Editing a nanobody against a YlxR domain-containing protein

A binder at this site on a YlxR domain-containing protein from Actinomycetes faced a mixed chemical problem. One helix offered small hydrophobic side chains alongside arginine, another carried glutamates, and the neighbouring strands exposed polar backbone groups. Covering such a surface displaces water, which is favourable over hydrocarbon but costly for any polar group left without a partner.

Target sequence: MRTCIGCRKRESAVDLLRIVARDRDAGDGSRIVVVVPDPRRRLPGRGAWLHPLSACLSQAVRRRAFGRALRVSGHLDISALEQYLENRHEHS

Starting nanobody (VHH): QLQLVESGGGLVQAGGSLRLSCTASGSYYHIGWFRQGPGKEREFVAYIYLKYDVTYYADSVKGRFTISRDNAKNTLYLQMNSLKSEDTAVYYCAAVEYRGTGNLVWGKGTRVTVSS

Computed backbone of the complex, before any changes:
């Protein structure tokens, strides 16, 4: 059982997308944190869980849940996660 | 290709106000402001998650700075009030290009100097 960081409901992990934080060079020597979807659950590090739904992503953004759940601070780039959800809708 | 052009920087006295602009020539997922002060690393200032219309601010600027957009002009603004000497920096607009590489695209920056 895992908790969605968006809606806060406990679910079987089967229904949830694992996400992880990755450090990334911003192209100028500074560091940013990227939230990366991990649908195959193979990426190392602390993970969090999210329903792959735009409503839950929106709630997680509003509640600032990504930084808290992944134990990171500063700017969080969620564009990879947004793109992941867009691709699911375009193909479903 | 996404391009970002900042403007509005200048010299201002402590306690004063200044508004920065960033005009974008394309589509992006999110856009915001970063700054780099003398001898410091570039730091986050303010950001908009467009799809959700949610804004984030660094703690050091909350209550003093306001980020906003004019969608018709594809222009991002940063209203800076109650400026302090520690706000002196080069301010950069940055965005993640829609269907791009996932890297931030950066403007060339605009300098803000806050004098005592």
């Amino acid at each position: 059982m895992r908790t969605c960081i968006g809606c806060r409901k406990r679910e079987s992990a089967v229904d949830l997308l694992r996400i992880v934080a990755r450090d990334r060079d911003a192209g100028d020597g500074s560091r940013i944190v990227v939230v990366v979807p991990d649908p195959r659950r193979r990426l190392p590090g602390r993970g969090a869980w999210l329903h792959p739904l735009s409503a839950c992503l929106s709630q997680a953004v509003r509640r600032r849940a990504f930084g808290r759940a992944l134990r990171v601070s500063g700017h969080l780039d969620i564009s990879a996660l947004e793109q992941y959800l867009e691709n699911r809708h375009e193909h479903s | 290709q996404l391009q970002l052009v900042e403007s509005g920087g200048g010299l201002v006295q402590a306690g004063g106000s200044l508004r920065l602009s960033c005009t974008a020539s394309g589509s992006y997922y999110h856009i915001g402001w970063f700054r780099q002060g003398p001898g410091k690393e570039r730091e986050f200032v303010a950001y908009i998650y467009l799809k959700y219309d949610v804004t984030y601010y660094a703690d050091s600027v909350k209550g003093r700075f306001t980020i906003s957009r004019d969608n018709a002009k594809n222009t991002l603004y940063l209203q800076m009030n109650s400026l302090k000497s520690e706000d002196t920096a080069v301010y950069y607009c940055a965005a993640v290009e829609y269907r791009g590489t996932g890297n931030l695209v950066w403007g060339k920056g605009t300098r803000v100097t806050v004098s005592s």

Residue numbers run sequentially along each chain and follow no antibody scheme. Structures and binding changes alike were computed rather than measured, reflecting how a model judged each variant's interface. Every edit was made in the binder, on the best design so far, here called the template.

The first mutant was Y29N/N103Y. Binder Y29 lay against target S79, E82, Q83 and E86 on the acidic helix and hydrogen-bonded to E86, while N103 only grazed target R24. The mutant was predicted to bind more loosely and was dropped. It could not be placed reliably on the target. Asparagine was probably too small to replace the ring, though the edits were not separated.

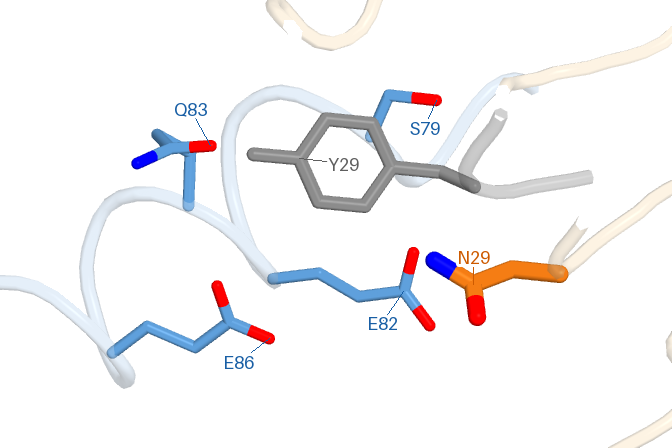
Y29N is shown with the old side chain in gray, the new one in orange, and target S79, E82, Q83 and E86 in blue. These views use one predicted model apiece and draw its polar contacts as dashes; a bond that most other predictions lack is treated as absent in the text.

V54K changed a valine that rested against target V61 and R62. Predicted binding worsened sharply, and no dependable pose emerged. Lysine plausibly spoiled a hydrophobic contact while bringing a positive charge close to an arginine.

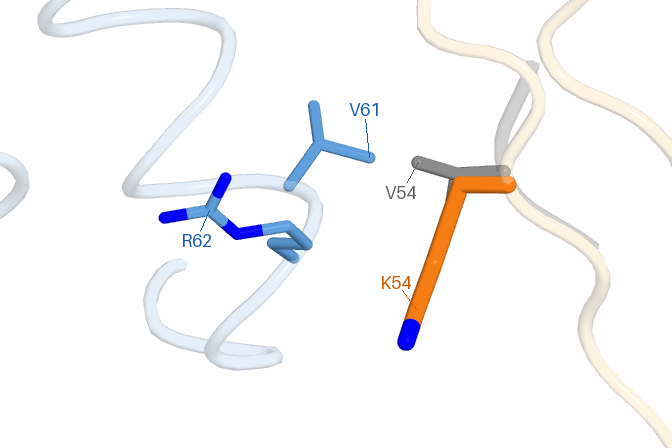
V54K is shown beside target V61 and R62.

Y52R replaced a tyrosine that covered target L57, S58 and V61, on the same helix. This variant was expected to bind far less avidly than the template. Its placement was uncertain, but a charged, flexible arginine seemed a poor match for that largely nonpolar patch.

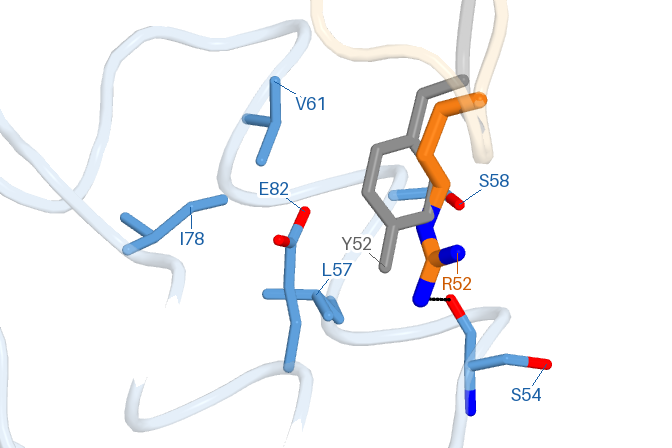
Y52R is shown with target residues including L57, S58 and V61.

Y52F/G102D removed the hydroxyl from that tyrosine and put an acid in place of a glycine whose backbone hydrogen-bonded to target R24. Computed binding was greatly diminished, with no trustworthy pose to inspect. The missing hydroxyl, the new charge or the loss of glycine's backbone freedom could each have been responsible.

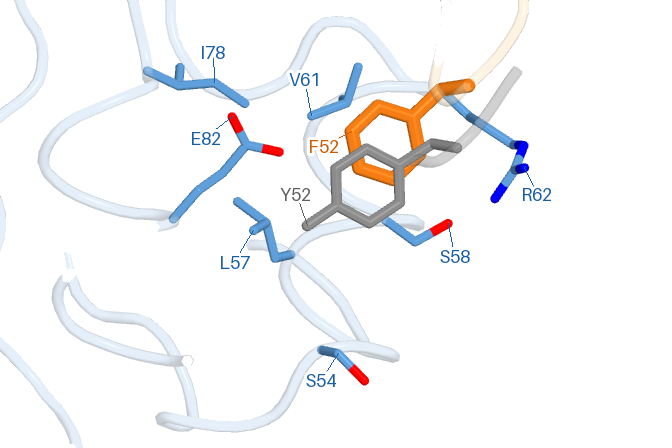
Y52F is shown with target residues including S54, L57, S58 and V61.

H30N/Y98R altered two residues facing the acidic helix. Binder H30 touched target D77, I78 and S79 and hydrogen-bonded to E82 and the S79 backbone, whereas Y98 merely brushed target E86. The mutant was predicted to bind much more tightly and became the template.

N30 kept only the bond to target E82, and R98 formed a salt bridge with target E86. Elsewhere, binder K51 gained a hydrogen bond to target S54, binder E41 met target G29, and binder K62 approached the like-charged target R64. Binder T55, R99 and G102 lost their polar links to target R64, E90 and R24, respectively. Trading a marginal contact for a charge pair was an attractive explanation, but the gain belonged to both edits together.

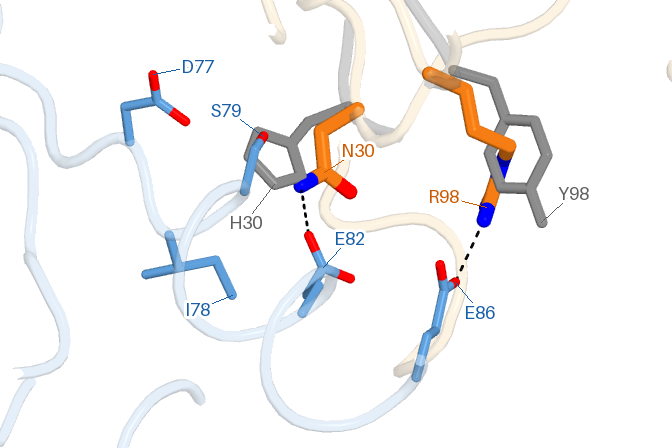
H30N/Y98R is shown with target D77, I78, S79, E82 and E86.

T101V swapped a hydroxyl for a methyl group on a residue with no lasting target contact. Predicted binding held about level, and the template kept threonine. The valine also stayed clear of the target, and a new hydrogen bond from the binder's G100 backbone to target Q83 brought no evident benefit.

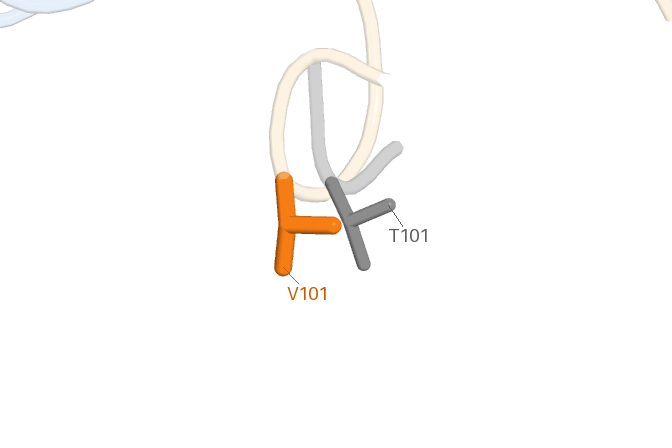
T101V is shown with no target residue near enough to draw.

In Y49L/L104M, the outgoing tyrosine sat against target V61 and I78 and hydrogen-bonded to the L76 backbone, while L104 lightly touched target I32. The variant was expected to bind less avidly than the template. L49 retained only target I78, although M104 settled against target R24 and I32. The methionine's added contact may have been too little to repay the loss of the ring and its hydrogen bond.

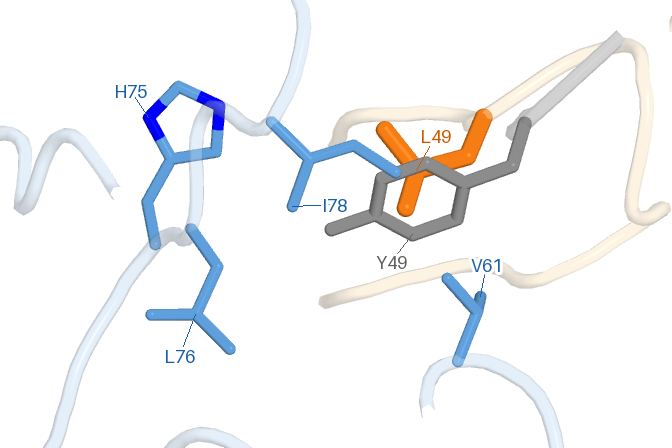
Y49L is shown with target V61, H75, L76 and I78.

Y29R/Y52L replaced two tyrosines. Y29 lined the acidic helix, and in this template Y52 touched target L57 and S58 and made a backbone hydrogen bond to target R62. Modelled binding was greatly diminished. L52 preserved those contacts and added target V61, but R29 only skimmed its helix. Binder R98 lost its bridge to target E86, though binder K51 and D59 formed new ones to target E86 and R64. This suggested that a complementary charge at position 29 could not replace a flat ring, although L52 may have shared the blame.

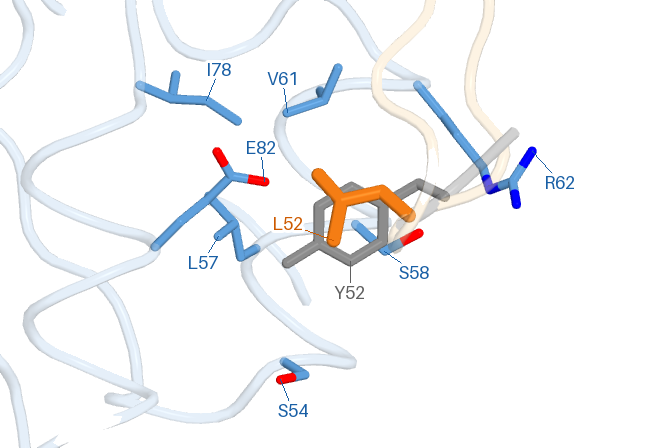
Y52L is shown with target residues including L57, S58, V61 and R62.

Y29N/Y52W shrank the side chain lying along the target's acidic helix and enlarged the one over target L57 and S58. The mutant was predicted to bind much more loosely. Without a reliable pose, the contacts offered no explanation, but the result agreed with the earlier losses when Y29 was replaced.

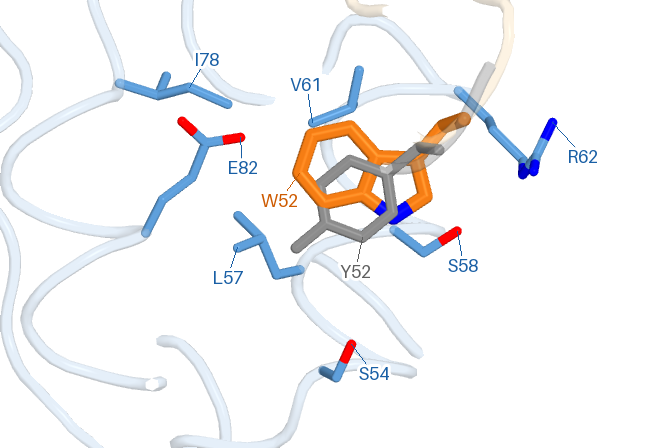
Y52W is shown with target residues including L57, S58 and V61.

L50V shortened a residue that lay between binder Y49 and K51 and had no persistent contact with the target. Predicted binding improved, and the template became H30N/L50V/Y98R. V50 made no steady contact either. The bond from binder G100 to target Q83 appeared, but it had also accompanied the neutral T101V, so it hardly explained the gain. The beta-branched valine may have helped to position its neighbours.

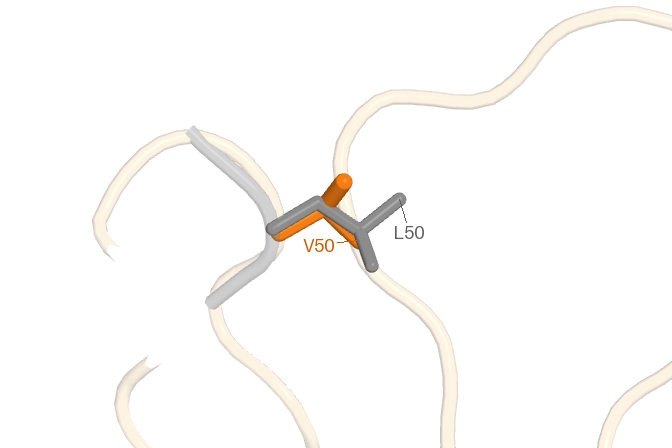
L50V is shown with no target residue close enough to include.

Y49L was then made alone, replacing the tyrosine that touched target V61 and I78 and bonded to the L76 backbone. This variant was expected to bind far less avidly than the template. Leucine still reached both hydrophobic residues but could not make the hydrogen bond. Binder N30, K51 and Y56 also lost their bonds to target E82, S54 and the V61 backbone. The tyrosine thus appeared both to satisfy a backbone group and to hold the surrounding interface in register.

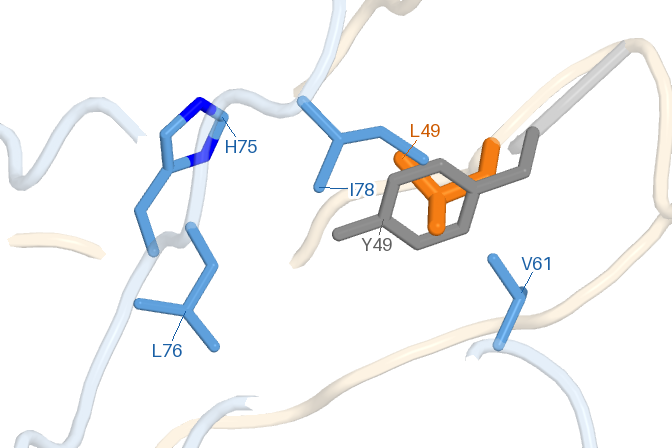
Y49L is shown beside target V61, H75, L76 and I78.

Y49L/T101V removed the same tyrosine along with a threonine that now grazed target Q83. Computed binding was strongly diminished. L49 met target V61 and I78, and V101 stayed at the fringe. Binder Y47 took over the bond to the target's L76 backbone, apparently an inadequate substitute, while binder N30, K51 and Y52 lost hydrogen bonds.

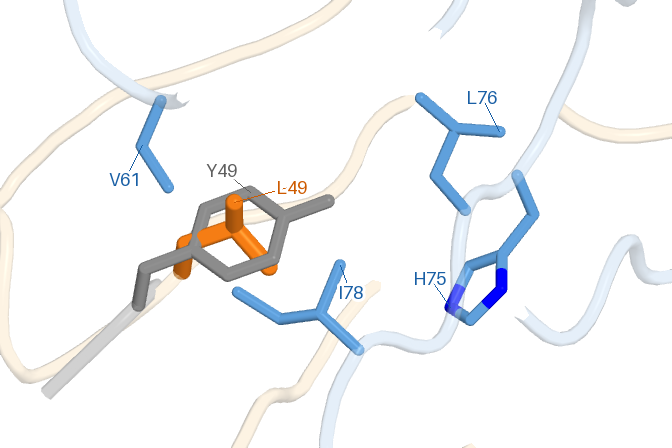
The Y49L edit of Y49L/T101V is shown with target V61, H75, L76 and I78.

Y49L/G100N paired the leucine with an edit to the glycine whose backbone bonded to target Q83. Predicted binding worsened. L49 touched target V61 and I78, N100 had no stable partner, and binder Y47 again bonded to target L76. The loss was milder than with Y49L alone, for reasons the contacts left unclear.

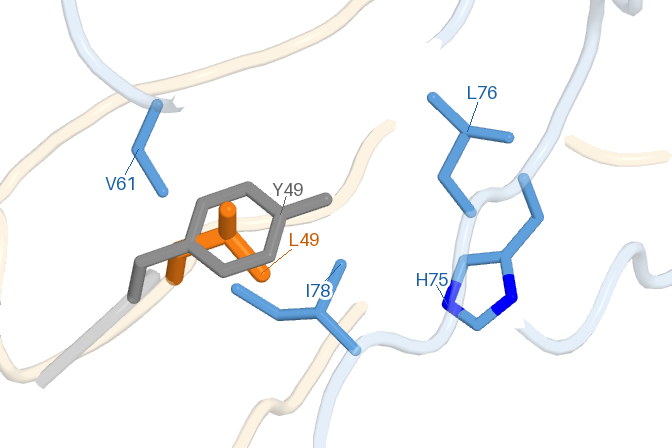
The Y49L edit of Y49L/G100N is shown with target V61, H75, L76 and I78.

Y49L/G102S combined the leucine with a serine in place of a glycine that just reached target R24. The variant was expected to bind less avidly than the template. S102 made a backbone hydrogen bond to that arginine, but the binder shifted and L49 kept only target V61. Binder Y29 lost packing against target E82 and Q83, and its hydrogen bond moved from target E86 to E82. The shift fitted the idea of Y49 as an anchor.

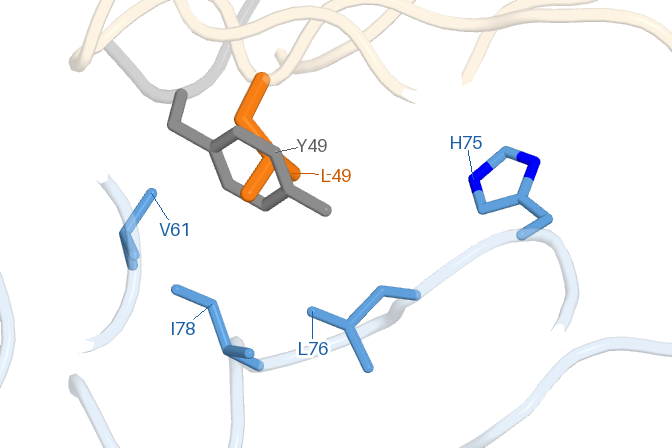
The Y49L edit of Y49L/G102S is shown with target V61, H75, L76 and I78.

R98W put a large neutral ring in place of the arginine paired with target E86. Modelled binding was greatly diminished. W98 found no steady contact, and binder Y29 no longer lay against target E86. This single edit supported the inference that position 98 benefited from charge pairing, since neither tyrosine nor tryptophan had engaged the glutamate well.

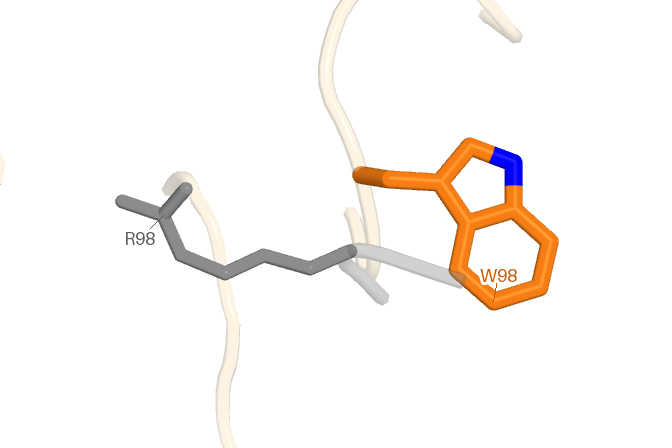
R98W is shown with the old binder laid onto the new pose and no target residue near enough to draw.

Y49L/D53G removed the tyrosine bonded to target L76 and an aspartate with no regular target contact. The mutant was predicted to bind more loosely. L49 touched only target I78, G53 remained unengaged, and binder N30 switched its hydrogen bond from target E82 to D77. Glycine may have let the loop adjust, softening the cost of Y49L without cancelling it.

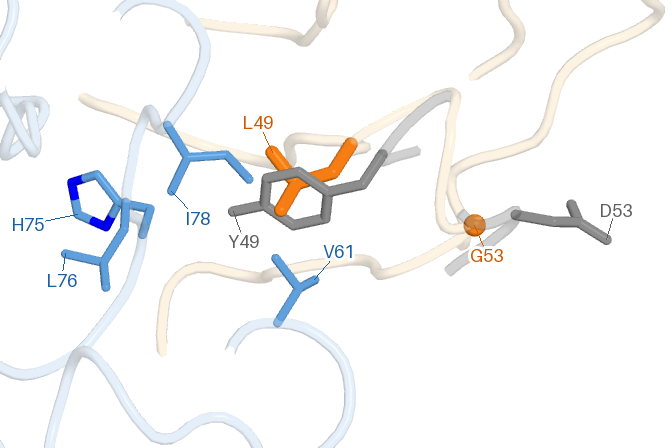
Y49L/D53G is shown with target V61, H75, L76 and I78.

D53G/T101V changed that unengaged aspartate and the threonine that brushed target Q83. Predicted binding worsened sharply. The new residues touched as little as the old, while binder F34 and E41 lost contact with target I32 and G29, and binder L104 moved from target R24 to I32. These small changes did not explain so large a loss, although glycine might have loosened the loop carrying binder Y52 and V54.

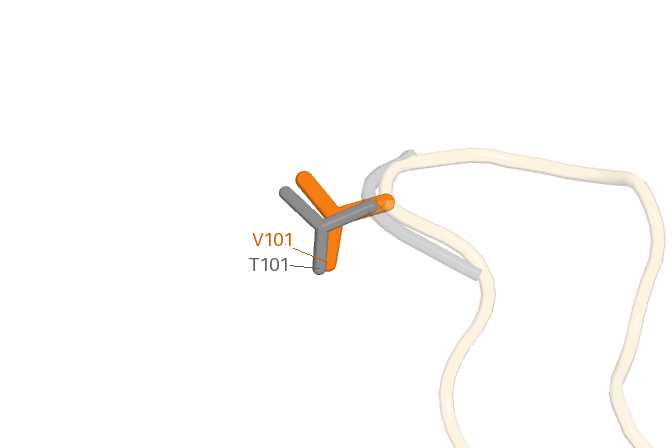
T101V is shown with no target residue within drawing range.

The best design overall was H30N/L50V/Y98R. It was predicted to bind far better than the starting nanobody, and its interface was modelled with moderate confidence.

Final sequence: QLQLVESGGGLVQAGGSLRLSCTASGSYYNIGWFRQGPGKEREFVAYIYVKYDVTYYADSVKGRFTISRDNAKNTLYLQMNSLKSEDTAVYYCAAVERRGTGNLVWGKGTRVTVSS

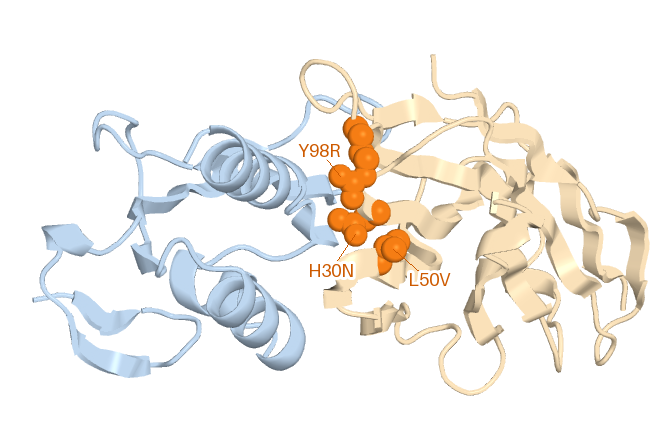
The final complex is shown with the target in pale blue, the binder in pale orange, and the side chains changed by H30N/L50V/Y98R as orange spheres.

The predictions favoured a binder with tyrosines at positions 29, 49 and 52, covering the target's acidic helix, its V61/I78 patch and its L57/S58 surface, respectively. Y49 had the clearest support, combining hydrophobic contact with a bond to the target backbone, whereas the case for Y29 rested on paired edits. The predictions also favoured arginine at 98 opposite target E86, a small nonpolar residue at 54, and valine over leucine at 50. Asparagine at 30 supplied a hydrogen bond to target E82, though it was never tested alone. Binder F34, F44 and Y47 around target H75, and the salt bridge from binder R42 to target D28, also formed part of the interface but were never edited.

The changes to avoid were replacing those three tyrosines, putting positive charge at 52 or 54, and exchanging R98 for an aromatic ring. Even residues with little target contact called for care, since editing 53 and 101 together carried a large predicted cost.